Client: My target is a heme-binding protein from Pseudomonadota, possibly a single domain of it: MATKPVPHQNPYGERISLELAKQIAEAGEVFATKMGWNATICICDDGGHPVLLHRMSNGQFGSVELTLAKAYGATAFRRSTGIFHDDLAAGKFNTFWHLRQEAAIPLEGGYPIIVGGKVIGGIGVSGVGAAGLADGDSQVALAALEVVKGK

My starting nanobody is: AVQLQASGGGFVQPGGSLRLSCAASGFRIIYYNMGWFRQAPGKEREFVSAIEPAPSLTYYADSVKGRFTISRDNSKNTVYLQMNSLRAEDTATYYCAATANVDVGDPGAQDYWGQGTQVTVSS

The predicted pose of the binder on its target:
């Protein structure tokens, strides 16, 4: 057990608007199109409920449920779902993964949406990793989230 | 095994420049806030700079603003600190660190630490 207080996480802020969610998703789709990738993108609000889900036309539909889970997990735990992947690979929290893995899906591609230091929602991206690109889903998410820089 | 390998330190005259590198292995920097801290002999470890993964927001201690620039190259899993206009008071061991925590400037909030690289600014 650490000898320090539990570190603070970003507080939740006002939920993301549909307008901003659309801008983020469009930026991700533009990036994915430029790369020749077919992504599924979900934006959820600060309660983890979907605001939108866009599956690019040639995207595998198996990505839909994964993408919802990534957006939720990143928002619910206020950190990248890639961290869950790393924790699982390291053998950490094994009981949690057996009981709660849908709450914190251990797949990269989920990120909280942070504006003014507050979590207003989350993004999930899936479908790029199937092209053999280890961090392709995260690349799309990172490109999408540049829209909120400076807000 | 998680490792953060800091390098690029050395001896430099006041007004000079150095670029520090921090190569990560065992995890992807795109998931974490990455940062630089420094510790001079007899002093506490202090925050220098940090960069968030998305969006790529950067933070700087007041003492280094305008002189230091943090950046990341996700494809190389590496973070950099460009240090310009170096001063004698910048002499310290520089450490890179990673955290999922919002308190990026708190040494106690870091999940991983590097070994450090020495920077010495002297005539």
């Amino acid at each position: 057990m650490a000898t320090k207080p539990v570190p603070h996480q970003n507080p939740y802020g006002e939920r993301i608007s549909l307008e901003l969610a659309k801008q983020i998703a469009e930026a991700g789709e533009v990036f994915a199109t430029k790369m020749g990738w077919n992504a599924t993108i979900c934006i959820c609000d600060d309660g983890g409920h979907p605001v939108l889900l866009h599956r690019m036309s040639n995207g595998q539909f198996g990505s839909v449920e994964l993408t919802l889970a990534k957006a939720y997990g990143a928002t619910a735990f206020r950190r990248s779902t890639g961290i869950f992947h790393d924790d699982l690979a390291a053998g950490k929290f094994n009981t949690f993964w057996h009981l709660r893995q849908e709450a914190a899906i251990p797949l990269e591609g989920g990120y909280p949406i942070i504006v003014g230091g507050k979590v207003i929602g989350g993004i999930g991206v899936s479908g790029v990793g199937a092209a053999g690109l280890a961090d392709g889903d995260s690349q799309v998410a990172l490109a999408a989230l540049e829209v909120v820089k400076g807000k | 095994a998680v490792q953060l390998q800091a390098s690029g330190g050395g001896f430099v005259q006041p007004g000079g420049s150095l670029r520090l590198s921090c190569a990560a292995s065992g995890f992807r920097i795109i998931y974490y806030n990455m940062g630089w801290f420094r510790q001079a002999p007899g002093k506490e470890r202090e925050f220098v700079s940090a960069i968030e993964p998305a969006p790529s927001l950067t933070y700087y201690a007041d003492s280094v603003k305008g002189r230091f620039t943090i950046s990341r190259d996700n494809s190389k899993n590496t973070v950099y600190l460009q240090m310009n206009s170096l001063r004698a008071e910048d002499t310290a061991t520089y450490y890179c660190a990673a955290t999922a925590n919002v308190d990026v400037g708190d040494p106690g909030a870091q999940d991983y630490w590097g070994q450090g690289t020495q920077v010495t600014v002297s005539s």

Where does it sit on the target?

Consultant: The structures and binding outcomes here are all computed predictions, not measurements. Numbering runs sequentially along each chain, without an antibody scheme.

In binder loop CDR1, R28 forms a salt bridge with target D135, I30 rests against target D135 and L142, and Y31 and Y32 cover the patch around target I83. CDR2 lies along target residues L142 to K149, while CDR3 meets the target's N-terminal loop from P7 to N10.

Client: How do you rate the binder substitution Y32E?

Consultant: Very harmful, most likely. Y32 in CDR1 rests against target I83, whereas the glutamate candidate has no reliable predicted placement. A charged group may be a poor replacement for a ring beside that hydrophobic residue. Y32 stays.

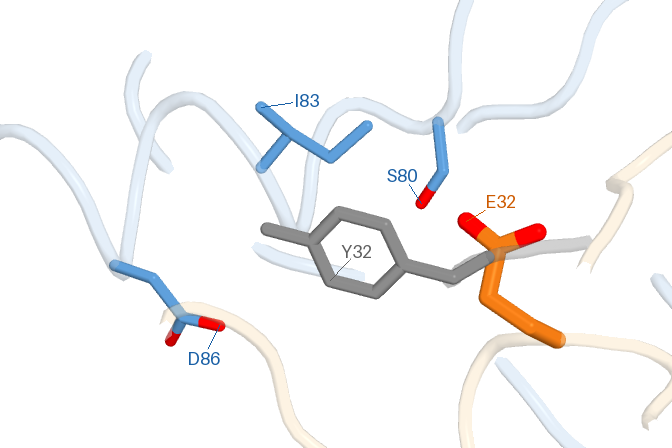
Y32E with target S80, I83 and D86, showing the old side chain in gray, the new one in orange and target residues in blue. Dashes in these pictures mark polar contacts in a single prediction; some don't hold up in repeat predictions, and the text doesn't count them.

Client: Does Y31F make the nanobody bind better?

Consultant: No, it is predicted to bind worse. Phenylalanine keeps this CDR1 position's contacts with target S80, G82, I83, D86 and E108, and adds Y111. However, binder R28 trades target D135 for D86 and E108, and binder V102 loses its backbone hydrogen bond with target H8. Tyrosine's hydroxyl may suit this partly polar patch, and Y31 stays.

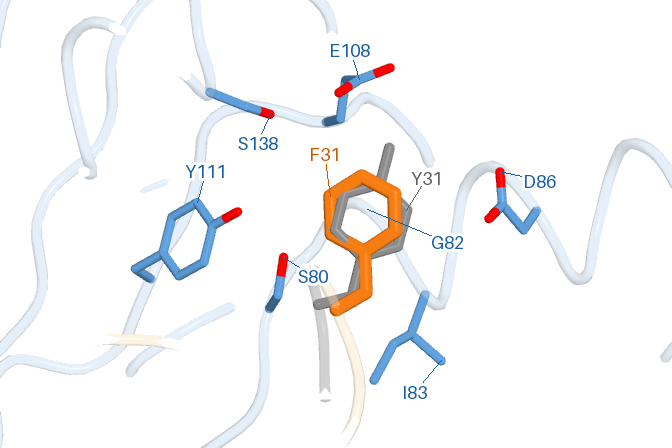
Y31F with target S80, G82, I83, D86, E108 and Y111.

Client: Does binding survive A109L intact?

Consultant: No, predicted binding weakens. A109 in CDR3 only grazes target P7, and leucine finds no lasting partner. The nanobody shifts, and its V102 loses the backbone hydrogen bond with target H8. The added bulk may disturb the loop, so alanine remains.

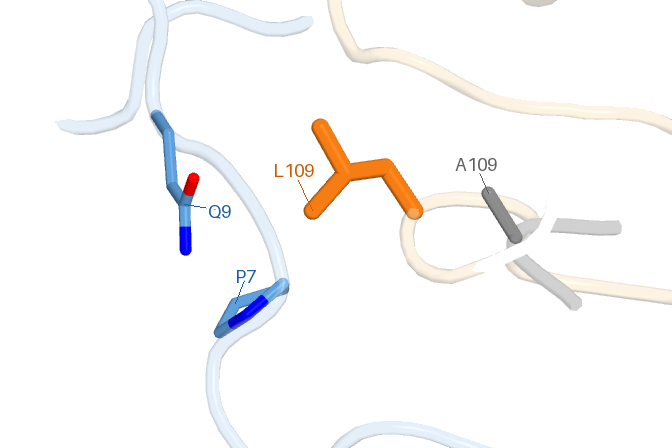
A109L with target P7 and Q9.

Client: How does L57I change affinity for the target?

Consultant: Predicted affinity is about unchanged. L57 in CDR2 leans on target K149, while isoleucine makes no consistent contact, which suggests that this interaction contributes little. The starting design remains the best design so far.

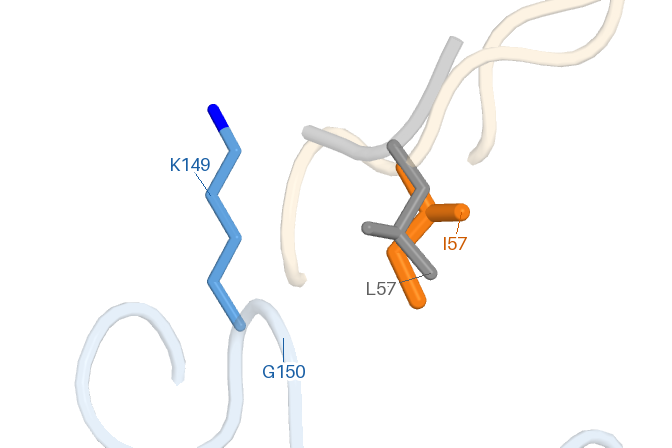
L57I with target K149 and G150.

Client: Suppose D103R goes in. What happens to binding?

Consultant: It is expected to stay put. D103 in CDR3 hydrogen-bonds to target H8, including its backbone. Arginine gives that up to lie against target V6, and binder V102 stops packing against H8. The new contact may offset the losses, but the substitution is not carried forward.

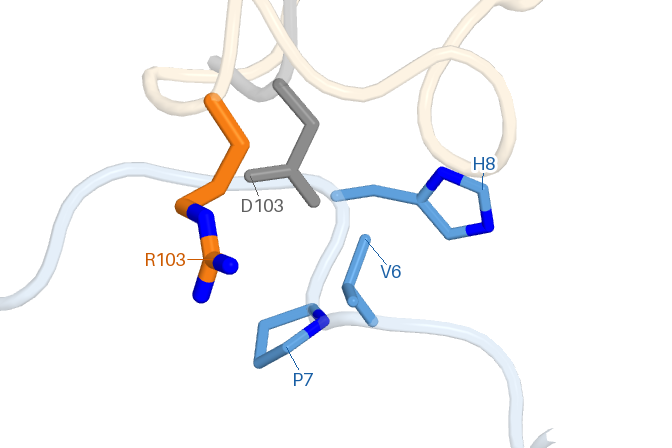
D103R with target V6, P7 and H8.

Client: What's the binding verdict on I30M?

Consultant: Favorable: stronger predicted binding. This CDR1 position keeps its backbone hydrogen bond to target Y111 and its packing against D135 and L142, and now reaches target S138 too. Binder N101 also gains contact with target H8. Methionine's longer, flexible chain plausibly fits this surface better than branched isoleucine. This candidate becomes the best design so far.

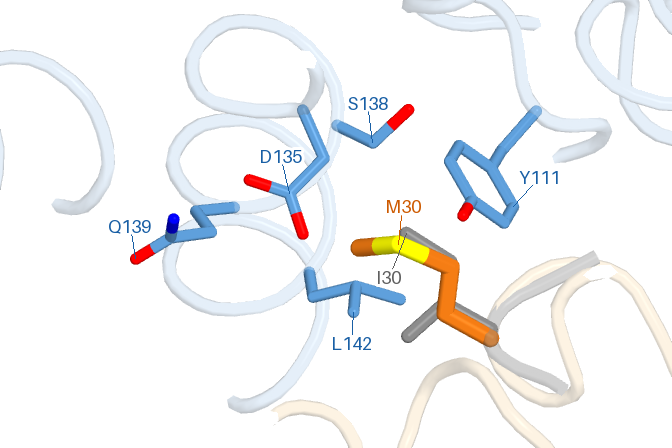
I30M with target Y111, D135, S138, Q139 and L142.

Client: With M30 in place, how do you rate N101S?

Consultant: Neutral, by the prediction. N101 in CDR3 sits against target P7 and H8, and serine replaces that packing with a hydrogen bond to the H8 backbone. It looks like an even trade, and the best design so far keeps asparagine.

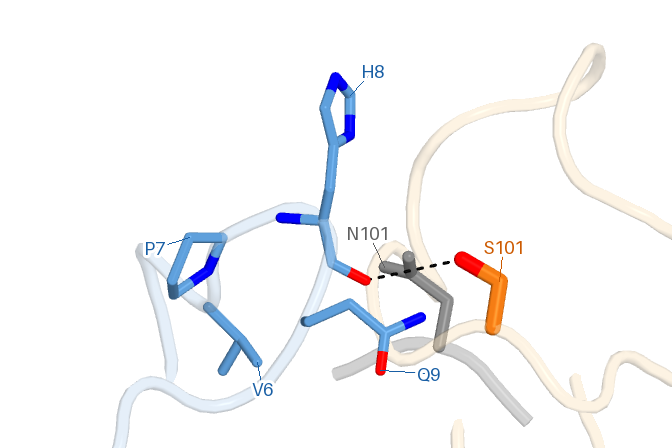
N101S with target V6, P7, H8 and Q9.

Client: Does A54I improve binding?

Consultant: No, modelled binding is worse. A54 in CDR2 nestles against target helix residues L142 and L145. Isoleucine contacts L145 and E146 instead, and neighboring binder P55 loses target V148 and K149. The larger side chain may push the loop off the helix. A54 stays.

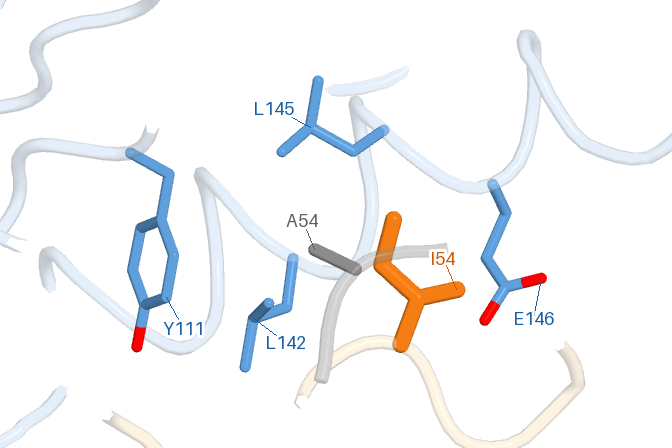
A54I with target Y111, L142, L145 and E146.

Client: Does binding hold up with Y31H?

Consultant: Yes, it is predicted to stay about the same. Histidine gives up tyrosine's packing against target I83 and D86 but hydrogen-bonds to target S80, E108 and Y111. Elsewhere, gains such as a hydrogen bond from binder Y32 to target D86 accompany lost contacts at binder A54 and N101. A polar ring seems acceptable here, but brings no advantage, so Y31 stays.

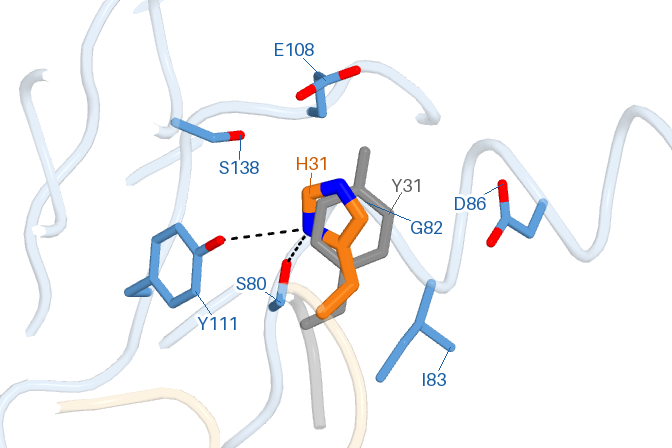
Y31H with target S80, G82, I83, D86, E108 and Y111.

Client: What does P53V do to affinity?

Consultant: It raises predicted affinity. At this CDR2 position, proline and valine both only brush target Y111 and L142, so the contacts do not explain the gain. Removing proline's backbone constraint might help the loop settle. V53 joins M30 in the best design so far.

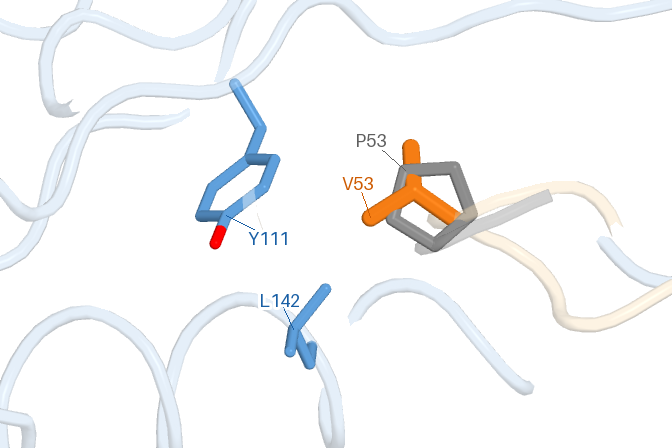
P53V with target Y111 and L142.

Client: Suppose N101S goes into this version. What happens?

Consultant: Predicted binding increases. Asparagine's packing against target P7 gives way to glancing contacts with H8 and N10. Meanwhile, binder A100 gains a backbone hydrogen bond to target N10, and binder V102 reaches target I114. The smaller serine may let its neighbors seat better, though its neutral result before P53V suggests that this depends on context. The best design so far now carries M30, V53 and S101.

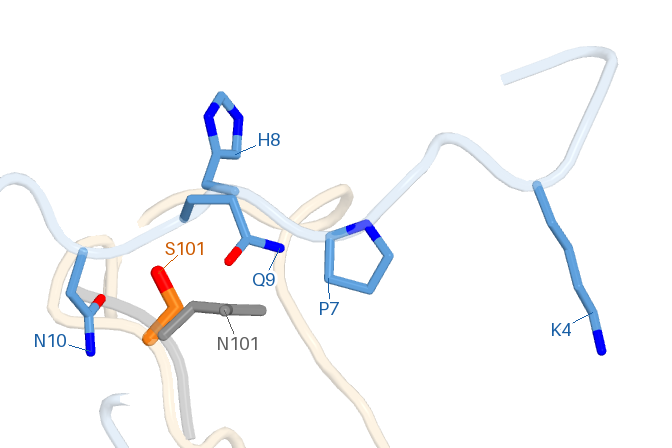
N101S with target K4, P7, H8, Q9 and N10.

Client: What's the verdict on Y31V?

Consultant: Unfavorable: much weaker predicted binding. Valine still meets target S80, G82 and I83, but not D86 or E108. The nanobody shifts and, despite some new contacts, loses hydrogen bonds from its S56 to target K149 and from its A100 and V102 to target N10. Together with the phenylalanine and histidine candidates, this suggests that position 31 needs both a ring and a polar group. Tyrosine stays.

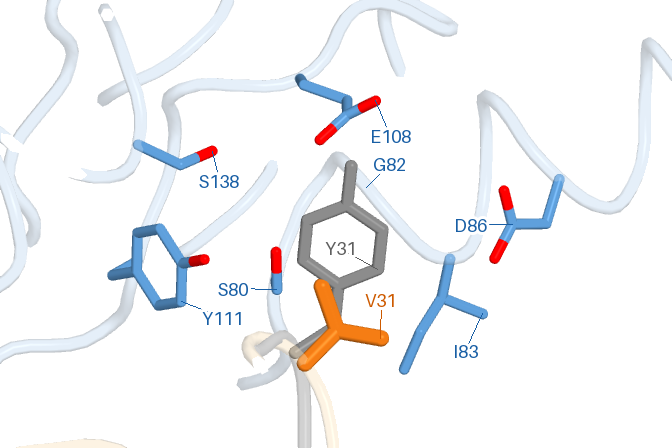
Y31V with target S80, G82, I83, D86 and E108.

Client: How would you rate P55L?

Consultant: Very harmful, according to the prediction. P55 in CDR2 lies against target E146, V148 and K149. Leucine exchanges E146 for L145 and adds a backbone hydrogen bond to K149, but the nanobody moves. Binder S56 loses its hydrogen bonds to target E146, and binder A54 loses target L145. Proline may hold the turn that positions those neighbors, and it is retained.

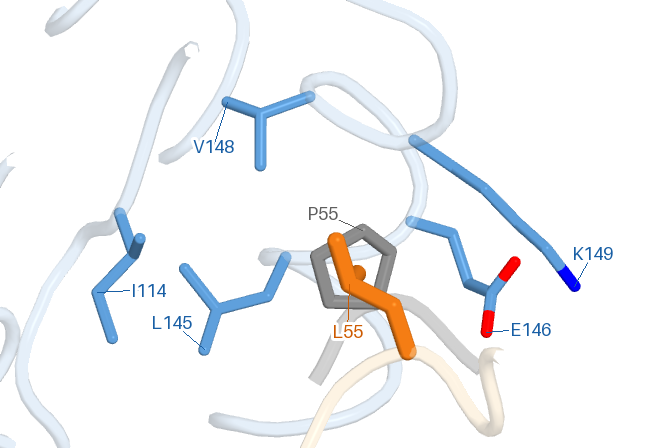
P55L with target I114, L145, E146, V148 and K149.

Client: Does Y112W give better binding?

Consultant: No, computed binding is worse. Neither ring at this CDR3 position keeps in contact with the target, so any effect appears indirect. Binder A100 and V102 lose their hydrogen bonds to target N10, and V102 leaves target I114, while the loop gains contacts with target H8 and Q9. Binder Y112 stays.

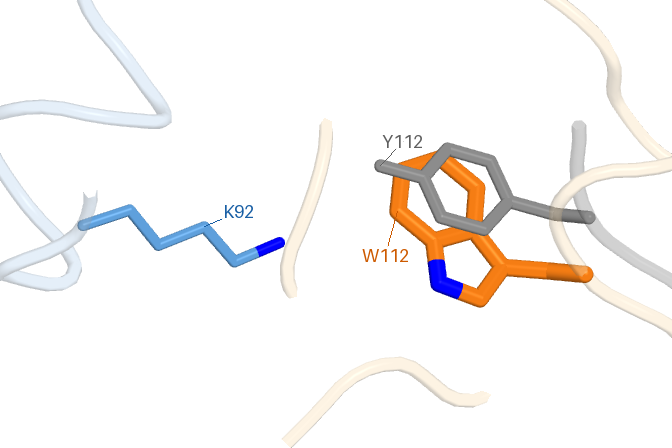
Y112W with target K92.

Client: Does binding come through D106P intact?

Consultant: No, it is predicted to weaken. D106 in CDR3 hydrogen-bonds to target H8, whereas proline meets target F77 and F96 with the nanobody repositioned. Binder A100 and V102 again lose their hydrogen bonds to target N10. Proline's side chain cannot hydrogen-bond, and its rigidity may redirect the loop. Aspartate remains.

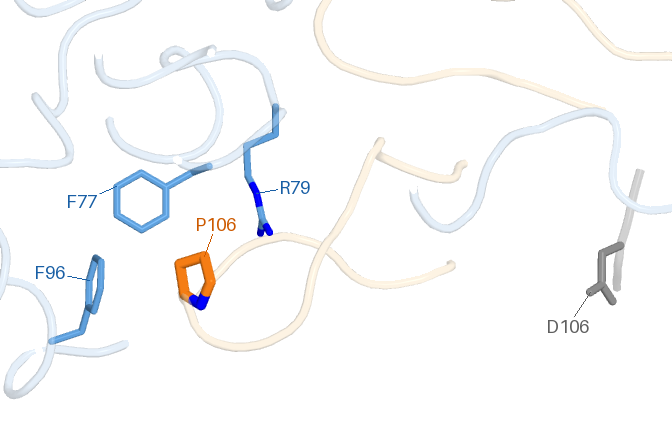
D106P with target F77, R79 and F96, with the old binder laid onto the new pose.

Client: How does binder G108E change affinity?

Consultant: It is expected to leave affinity about unchanged. G108 in CDR3 just skims target P5, while glutamate makes a salt bridge and a backbone hydrogen bond with target K4. The cost of ordering a flexible terminus or shedding water may cancel those gains. Glycine stays.

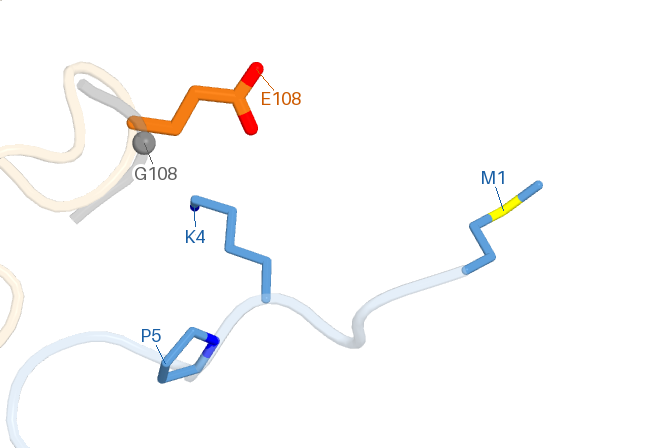
Binder G108E with target M1, K4 and P5.

Client: Which candidate is best overall?

Consultant: The one combining I30M, P53V and N101S. It is predicted to bind far better than the start, and its interface is modelled with confidence.

Its sequence is: AVQLQASGGGFVQPGGSLRLSCAASGFRIMYYNMGWFRQAPGKEREFVSAIEVAPSLTYYADSVKGRFTISRDNSKNTVYLQMNSLRAEDTATYYCAATASVDVGDPGAQDYWGQGTQVTVSS

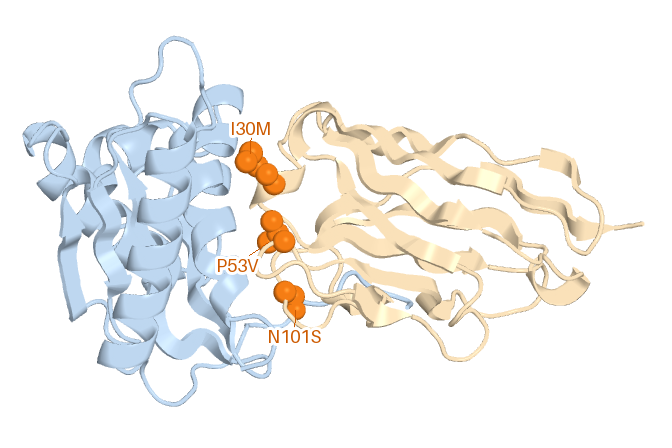
The whole final complex, with the target in pale blue, the binder in pale orange and the side chains from I30M, P53V and N101S as orange spheres.

Client: What does this target want from a binder?

Consultant: In CDR1, the predictions favor flexible, hydrophobic methionine at position 30, against target D135, S138 and L142. They favor a polar ring at 31, either tyrosine or histidine, and tyrosine at 32 over target I83.

In CDR2, they favor valine at 53, small alanine at 54 and proline at 55, with binder S56 hydrogen-bonding to target E146 and K149. In CDR3, they favor serine at 101 once V53 is present, aspartate at 106 facing target H8, and a loop shape that lets the backbones of binder A100 and V102 reach target N10.

They argue against glutamate at binder position 32, phenylalanine or valine at 31, proline at 106, and the bulkier replacements at 54, 55, 109 and 112. A new contact alone, even a salt bridge, need not improve predicted binding, so judge each substitution by what happens across all three loops.